Designing a minibinder against a LUD domain

How does a small protein hold on to a surface that is polar and greasy at once? This site, on a LUD domain-containing protein from Bacillota, offers a strand edge that needs backbone hydrogen bonds, hydrophobic side chains that need cover, and charged groups that are comfortable in water. Every binding effect here is inferred by computation, as is every structure, and none has been observed experimentally.

The target: MAEREELISAFSAQAQALGAEVYRASSPEEARALVKRLIEATGVRRVALASSPLLAPLNLALVIEAAGAELVKGSLREQAEQAEMGITAFELAVAETGTLVQDATELDTRLFSMLPPIHLALIPVKGLVANLEEALNYWLAKGEIPGYMAFISGPSRTADIERVLTIGVHGPGRLLIVLLGEEEAELND

The 64-residue starting binder: QKLPNFSRLELEKISPNRFKVRFQDGEEEYTKEELIKYLNDFGEKYPDDILVRSIVKAFLKLLQ

In silico complex, binder last:
């Protein structure tokens, strides 16, 4: 508990220094209320929602509708291009660098974290680790490293301009991070 | 220097000896040996970027 709070504090400080906005929700009910509030505050009308076992219990499609926004439709690329906000889940984050570590194997997770101008990222606090080596060891202990990984450290910045010119993608201008409470019991409530 | 320079970096393992990297320098496909060299060069190019150092350290250890 004390060690977890130190990781939360360190991650939050680093992510905020990179320009991300960091929020915390202790329960599924708090998470739903927070996501609704963030959608309302940003004023987005169209939202892309990645499929994830972590997100499924939150019923975020209903939250998006309750906030006055709509879930985008079409192919995944069409959804990502139309959406003003992309919502994705993460298993891991690195406190030392303020970095979300993404298994980007699934296309919706990859596109919805990359193409919309606002990225809303949800991650359980149990997924916070001190450094990148610990994040890789977590995956190795589960049997394998993902074949496609992304490392997300804050929203798009001027240092990313060369990537835009090279591959035509300039990433989200805002990153909203929601740290989800502890363990399955808090998340499932 | 102490803050990561890049908002998004990607590494893909296409097959045991084919990797694709999407860092600030664009994207290239590498063999394992070429990726090891790339990572060392990347670390030298951004010696005070904590994320680059972390990636280089972690993946050089993994690839060996």
């Amino acid at each position: 508990m004390a060690e977890r709070e130190e990781l939360i504090s360190a991650f939050s400080a680093q992510a905020q220094a990179l320009g991300a906005e960091v929020y915390r929700a202790s329960s599924p009910e708090e998470a739903r209320a927070l996501v609704k509030r963030l959608i309302e505050a940003t004023g987005v009308r169209r939202v892309a929602l990645a499929s994830s076992p972590l997100l499924a219990p939150l019923n975020l499609a209903l939250v998006i509708e309750a906030a006055g926004a709509e879930l985008v439709k079409g192919s995944l690329r069409e959804q990502a291009e139309q959406a003003e906000m992309g919502i994705t889940a993460f298993e891991l984050a690195v406190a030392e660098t303020g970095t979300l570590v993404q298994d980007a194997t699934e296309l919706d997770t990859r596109l919805f974290s990359m193409l919309p101008p606002i990225h809303l990222a949800l991650i359980p606090v149990k997924g916070l680790v001190a450094n990148l080596e610990e994040a890789l060891n977590y995956w190795l202990a589960k049997g394998e490293i993902p074949g496609y990984m992304a490392f997300i450290s804050g929203p798009s910045r001027t240092a990313d301009i060369e990537r835009v010119l090279t591959i035509g993608v300039h990433g989200p201008g805002r990153l909203l991070i929601v740290l989800l409470g502890e363990e399955e019991a808090e998340l499932n409530d | 220097q102490k803050l990561p320079n890049f908002s998004r970096l990607e590494l893909e393992k296409i097959s045991p000896n084919r990797f694709k990297v999407r860092f600030q320098d664009g994207e290239e496909e590498y063999t394992k040996e070429e990726l090891i060299k790339y990572l060392n060069d990347f670390g030298e190019k951004y010696p005070d970027d904590i994320l680059v150092r972390s990636i280089v350290k972690a993946f050089l250890k993994l690839l060996q």

The binder's first strand and the loop before it run along target residues G147 to S153, while its second helix lies over target L132, L136 and F151. Each mutant is made from, and compared with, the best design so far, called the incumbent.

1. Q: Would swapping the incumbent for the E10K, L11I mutant improve predicted binding? A: No, it is a setback. Both mutations sit in the first strand. I11 keeps its backbone bond to target M149 and adds contact with F151, but K10 gives up glutamate's hydrogen bond to target Y148 and salt bridge to R163. A positive charge near that arginine is a plausible culprit, though neither mutation is tested alone.

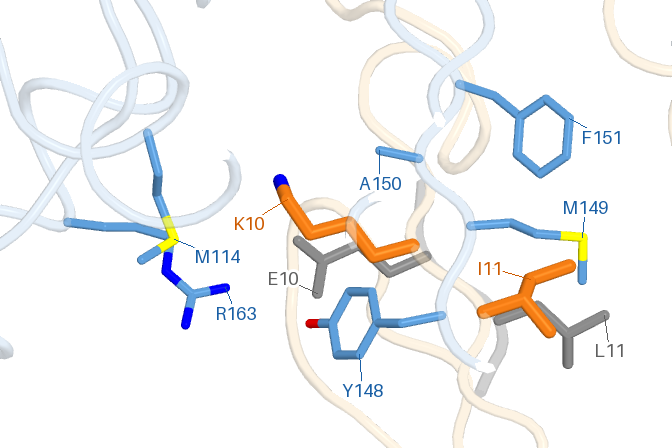
E10K and L11I near target Y148, M149, F151 and R163, with old side chains gray, new ones orange and target residues blue. These views use one predicted model apiece and draw its polar contacts as dashes; only those that persist from model to model count as bonds in the text.

2. Q: Is the L51S mutant predicted to bind less well than the incumbent? A: Yes, weaker binding is predicted. Leucine, in the second helix, rests against target T97, which the smaller, polar serine hardly reaches. New contacts from binder K57 and A58 to target E133 apparently cannot make up for the lost nonpolar cover.

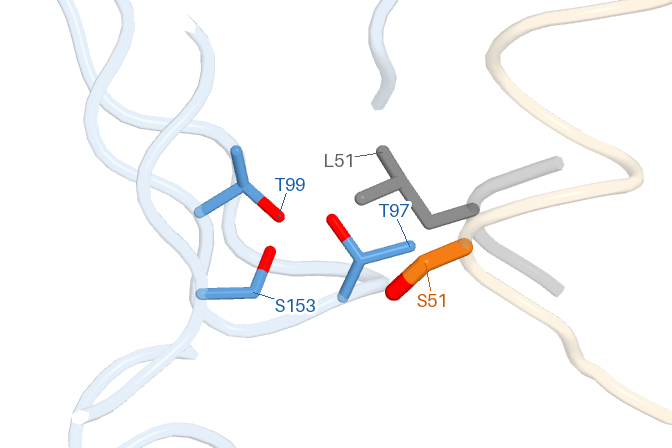
L51S beside target T97, T99 and S153.

3. Q: Is F6N expected to increase affinity? A: No, a decrease is expected. The backbone of this loop residue hydrogen bonds to target R157, whereas N6 only grazes R157 and S153. Since the lost bond belongs to the backbone, the side chain may act indirectly, by shaping the loop.

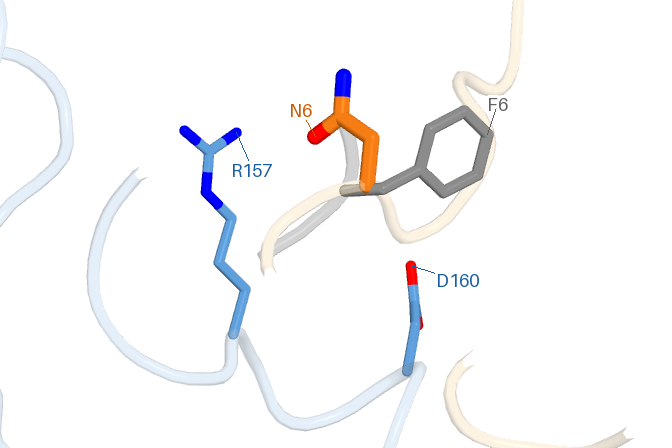
F6N near target R157 and D160.

4. Q: Does L3Y disrupt the modelled association with the target? A: No, association is about the same. Leucine and tyrosine both lean on target L18 from the binder's N-terminal loop, so the ring seems to add little there.

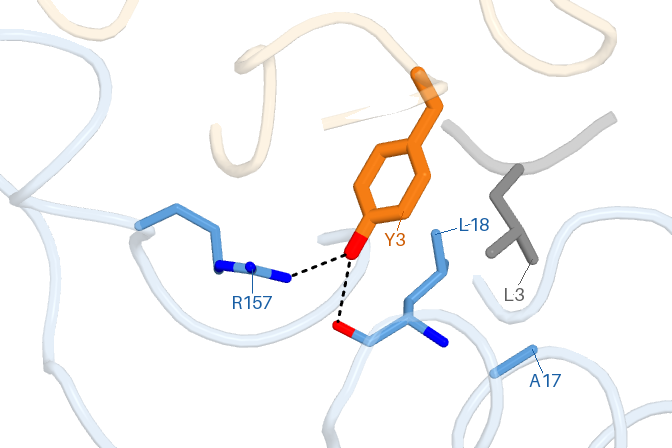
L3Y near target A17, L18 and R157, with the old binder overlaid on the new pose.

5. Q: Would you expect E10D with K20R to help the binder engage the target? A: Yes, it should help, and this mutant becomes the incumbent. The shorter D10 keeps its contacts with target Y148 and A150 but loses the R163 salt bridge. R20, in the second strand, makes no lasting target contact, just like K20. Binder R8 gains a hydrogen bond to the backbone of target S113, which may contribute, but neither mutation can be credited alone.

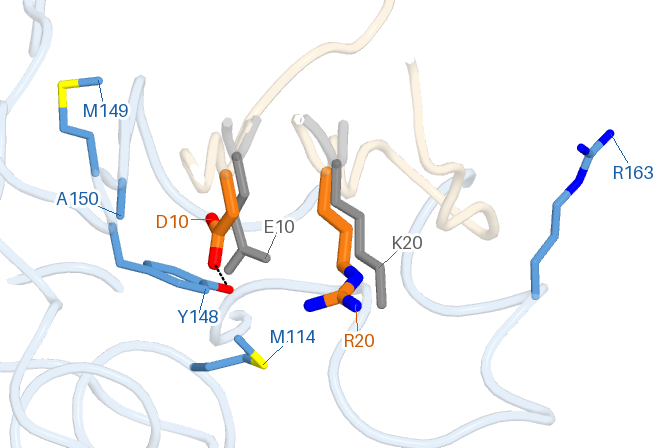
E10D and K20R, with target Y148, A150 and R163.

6. Q: Would replacing the incumbent with I55N improve predicted binding? A: No, it is a step back. Asparagine still touches target L132 from the second helix, but it sets a polar amide against a greasy side chain, probably a poor trade for water. Binder I50 also loses contact with target E96.

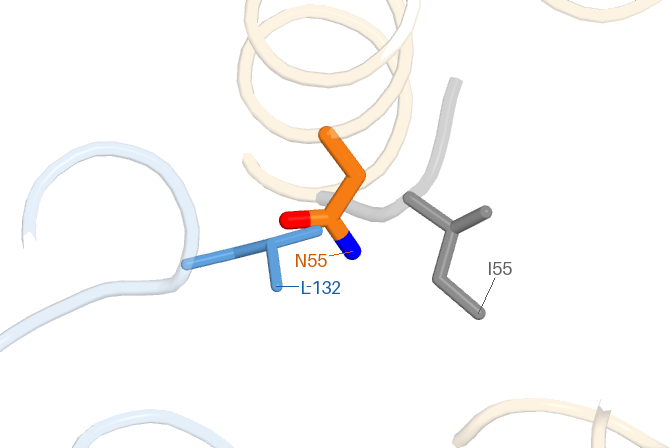
I55N beside target L132.

7. Q: Is the I55Y mutant predicted to bind less well than the incumbent? A: No, better binding is predicted, and Y55 is carried forward. Where the incumbent's isoleucine touches target L132, tyrosine spans L132 and F151, and binder L9 now settles against F151 too. The broad ring likely fills out this hydrophobic cluster, outweighing the loss of binder F6's backbone bond to target R157.

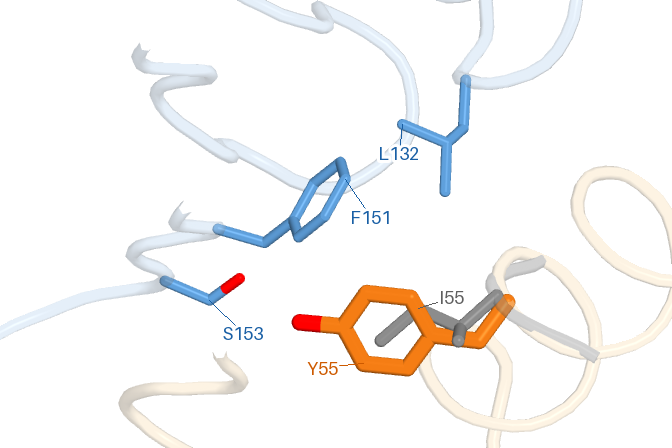
I55Y among target L132, F151 and S153.

8. Q: Is F6Q with E12D expected to increase affinity? A: No, little change is expected. D12, in the first strand, lies against target Y148 as glutamate does, and Q6 makes no lasting target contact. With its R157 bond already gone, F6 has little to lose, which may explain the contrast with F6N.

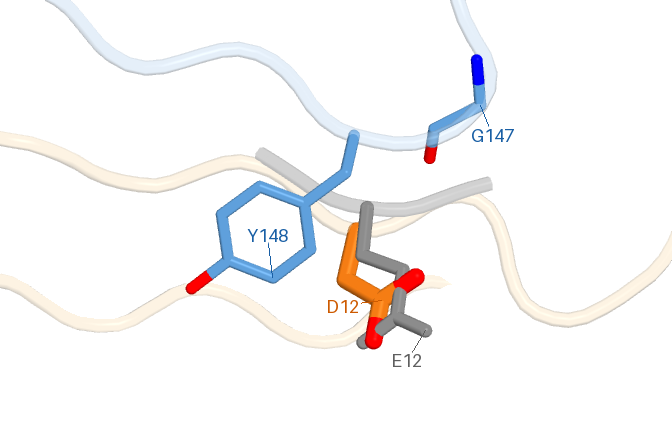
E12D beside target G147 and Y148.

9. Q: Does L9V disrupt the modelled association? A: No, it is essentially unaffected, and the incumbent stays. Valine keeps the strand's backbone bond to target F151 but loses leucine's side-chain contact with it. That loss carries no clear cost in this background.

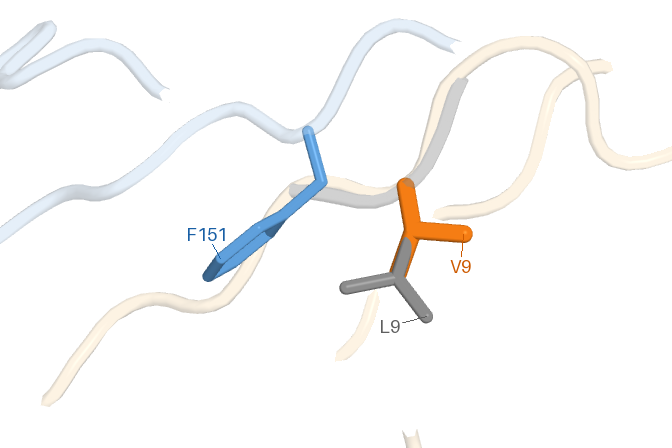
L9V next to target F151.

10. Q: Would you expect S7I with R8F to help engagement? A: No, it should hinder it severely. Where the loop enters the first strand, S7 pairs its backbone with target S153, while R8 hydrogen bonds to S113 and lies across M114 and I152. In the mutant the binder shifts, I7 has no stable contact, and F8 only brushes F151. Binder L9 and Y55 also lose their packing against F151. Hydrophobic bulk seems a poor substitute for these polar links, though the blame cannot be divided.

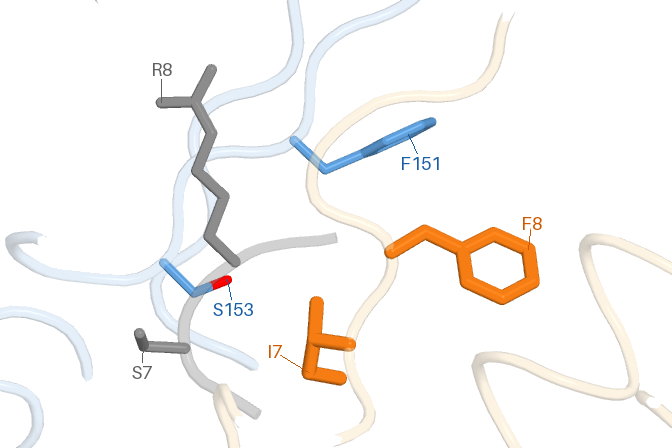
S7I and R8F near target F151 and S153, with the old binder overlaid on the new pose.

11. Q: Would trading the incumbent for K13Q improve predicted binding? A: No, it is a lateral move. This first-strand residue holds target G147 through a backbone hydrogen bond, which glutamine makes just as lysine does.

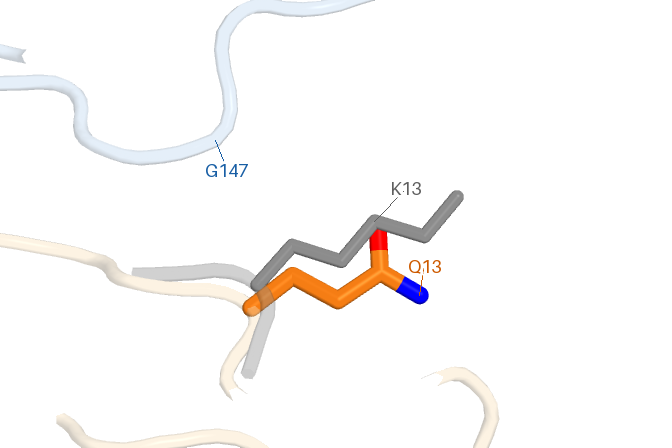
K13Q beside target G147.

12. Q: Is the K45D mutant predicted to bind less well than the incumbent? A: No, comparable binding is predicted. Neither residue makes lasting target contact from this spot in the first helix, which probably explains why a charge reversal goes unnoticed.

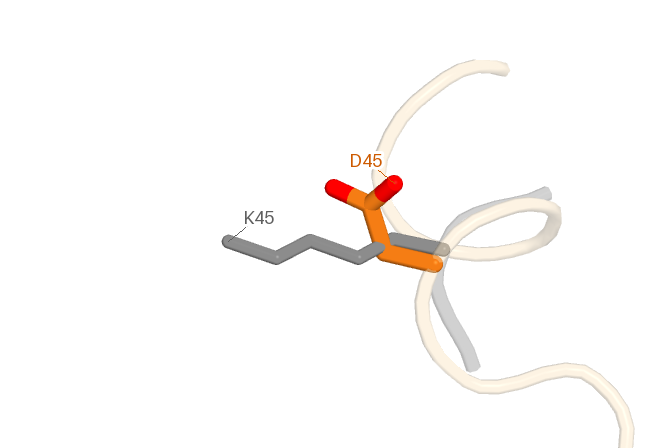
K45D, with no target residue close enough to draw.

13. Q: Is R8Q expected to increase affinity? A: No, a large decrease is expected. Glutamine still touches target I152 but loses M114 and the hydrogen bonds to the side chain and backbone of S113. This mutation isolates position 8, and suggests that polarity is not enough without arginine's reach and guanidinium group.

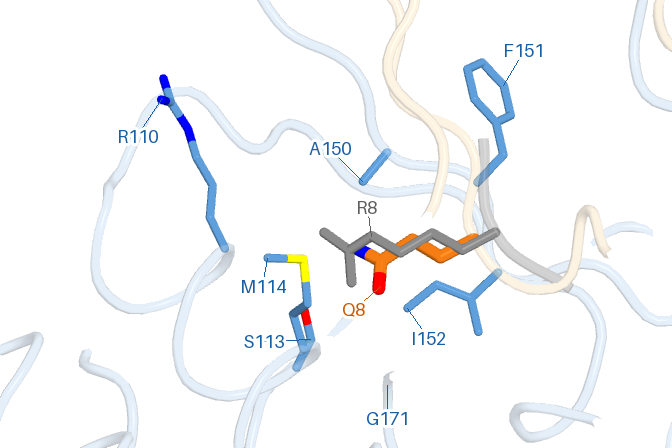
R8Q among target R110, S113, M114 and I152.

14. Q: Does K57R disrupt the modelled association? A: No, it promotes it, and R57 joins the incumbent. Lysine, in the second helix, only skims target E133. Arginine rests against E133 and forms salt bridges with both it and E96, probably because its broad charged head can span the gap between them.

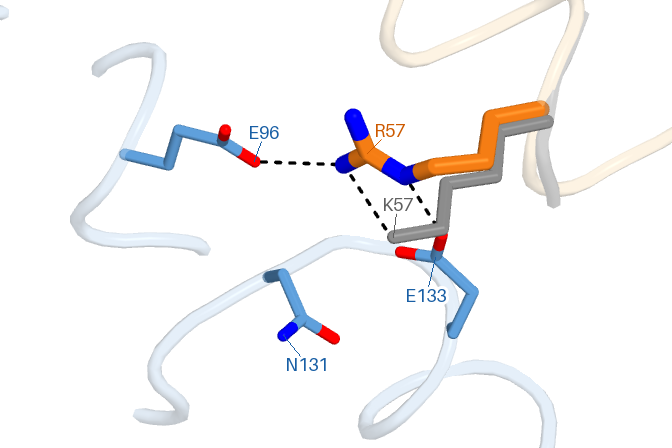
K57R near target E96, N131 and E133.

15. Q: Would you expect L9V to help engagement now that R57 is present? A: No, it should hinder it. Valine again keeps the backbone bond to target F151 and loses the side-chain contact, but this time binder F59 also parts from target L132. The smaller residue may loosen the cluster, although the contacts do not show why that depends on the background.

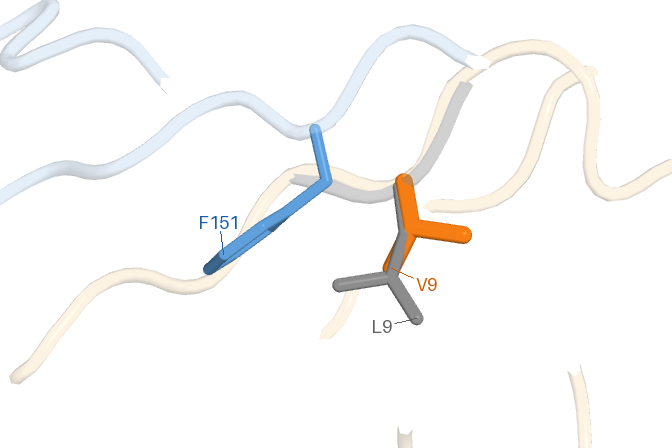
L9V beside target F151.

16. Q: Would swapping the incumbent for L9P with A58V improve predicted binding? A: No, it is a major setback. The mutant cannot be placed reliably on the target, so its contacts are unknown. Proline lacks the backbone NH used in strand pairing, which threatens position 9's bond to target F151. Valine may crowd the spot where A58, in the second helix, meets target L132 and E133. Either could be responsible.

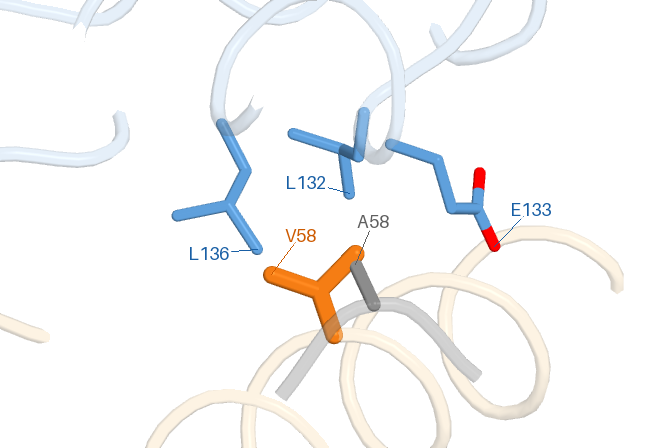
A58V near target L132, E133 and L136.

17. Q: Is the D10E, R57K mutant predicted to bind less well than the incumbent? A: Yes, weaker binding is predicted. E10 keeps the hydrogen bond to target Y148 and adds contact with A150, without recovering the R163 salt bridge. K57 pairs with target E133 but not E96. That loss fits the K57R result, though a contribution from D10E cannot be excluded.

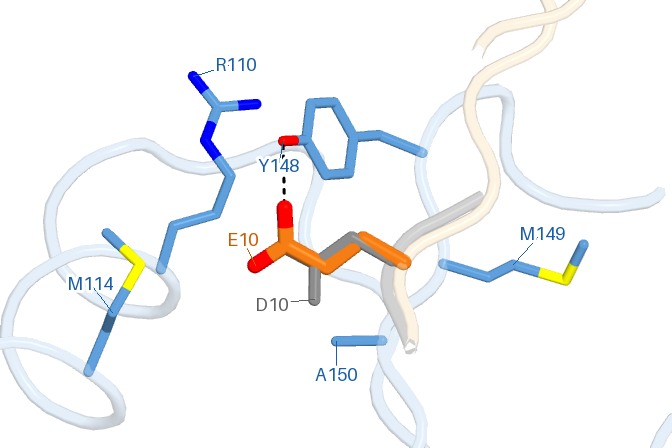
D10E near target M114, Y148 and A150.

18. Q: Is K13Q expected to increase affinity with R57 present? A: No, again no real change is expected. The backbone bond to target G147 persists with either side chain, and K13 stays.

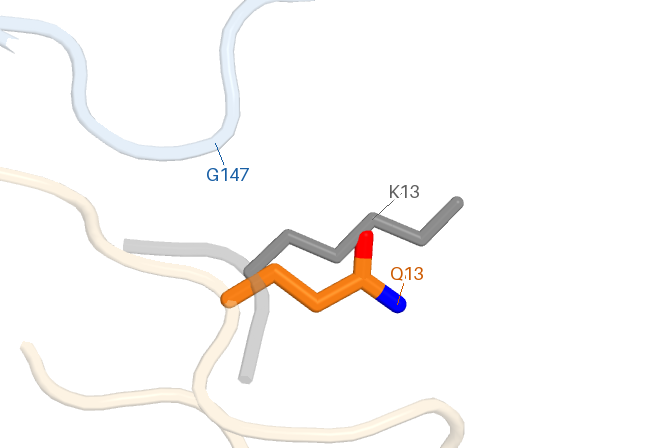
K13Q next to target G147.

The best design overall is the mutant from step 14, carrying E10D, K20R, I55Y and K57R. It is predicted to bind far better than the starting design, with a confidently modelled interface.

Its sequence: QKLPNFSRLDLEKISPNRFRVRFQDGEEEYTKEELIKYLNDFGEKYPDDILVRSYVRAFLKLLQ

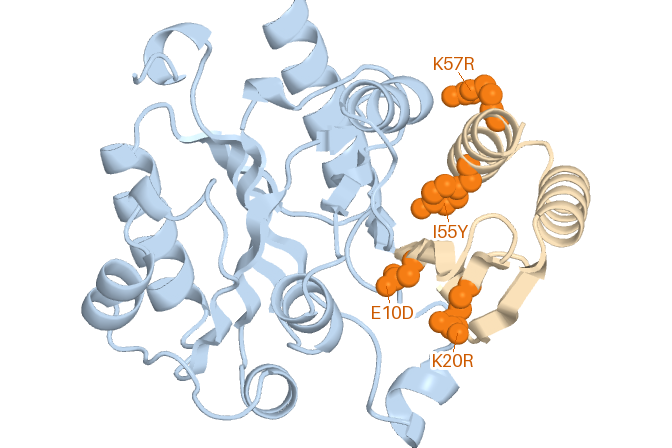
The final complex, with the target pale blue, the binder pale orange and side chains that differ from the start shown as orange spheres.

So what does this target want? The predictions favor an unbroken run of backbone pairing, from binder positions 7, 9, 11 and 13 to target S153, F151, M149 and G147. Along it, they favor arginine at 8 to reach target S113, leucine at 9 against F151, and an acidic residue at 10 to hydrogen bond with Y148.

From the second helix, they favor leucine at 51 over target T97, tyrosine at 55 across L132 and F151, and arginine at 57 between E96 and E133. Binder A58, F59 and L62 complete the modelled cover over target L132, L136 and L140. Positions 3, 13 and 45 tolerate the replacements tried.

The predictions argue against replacing R8, putting small polar residues at 51 or 55, and trimming L9 in the final design. Lysine at 10, isoleucine at 7, proline at 9 and valine at 58 also deserve caution, though each appears only alongside another mutation.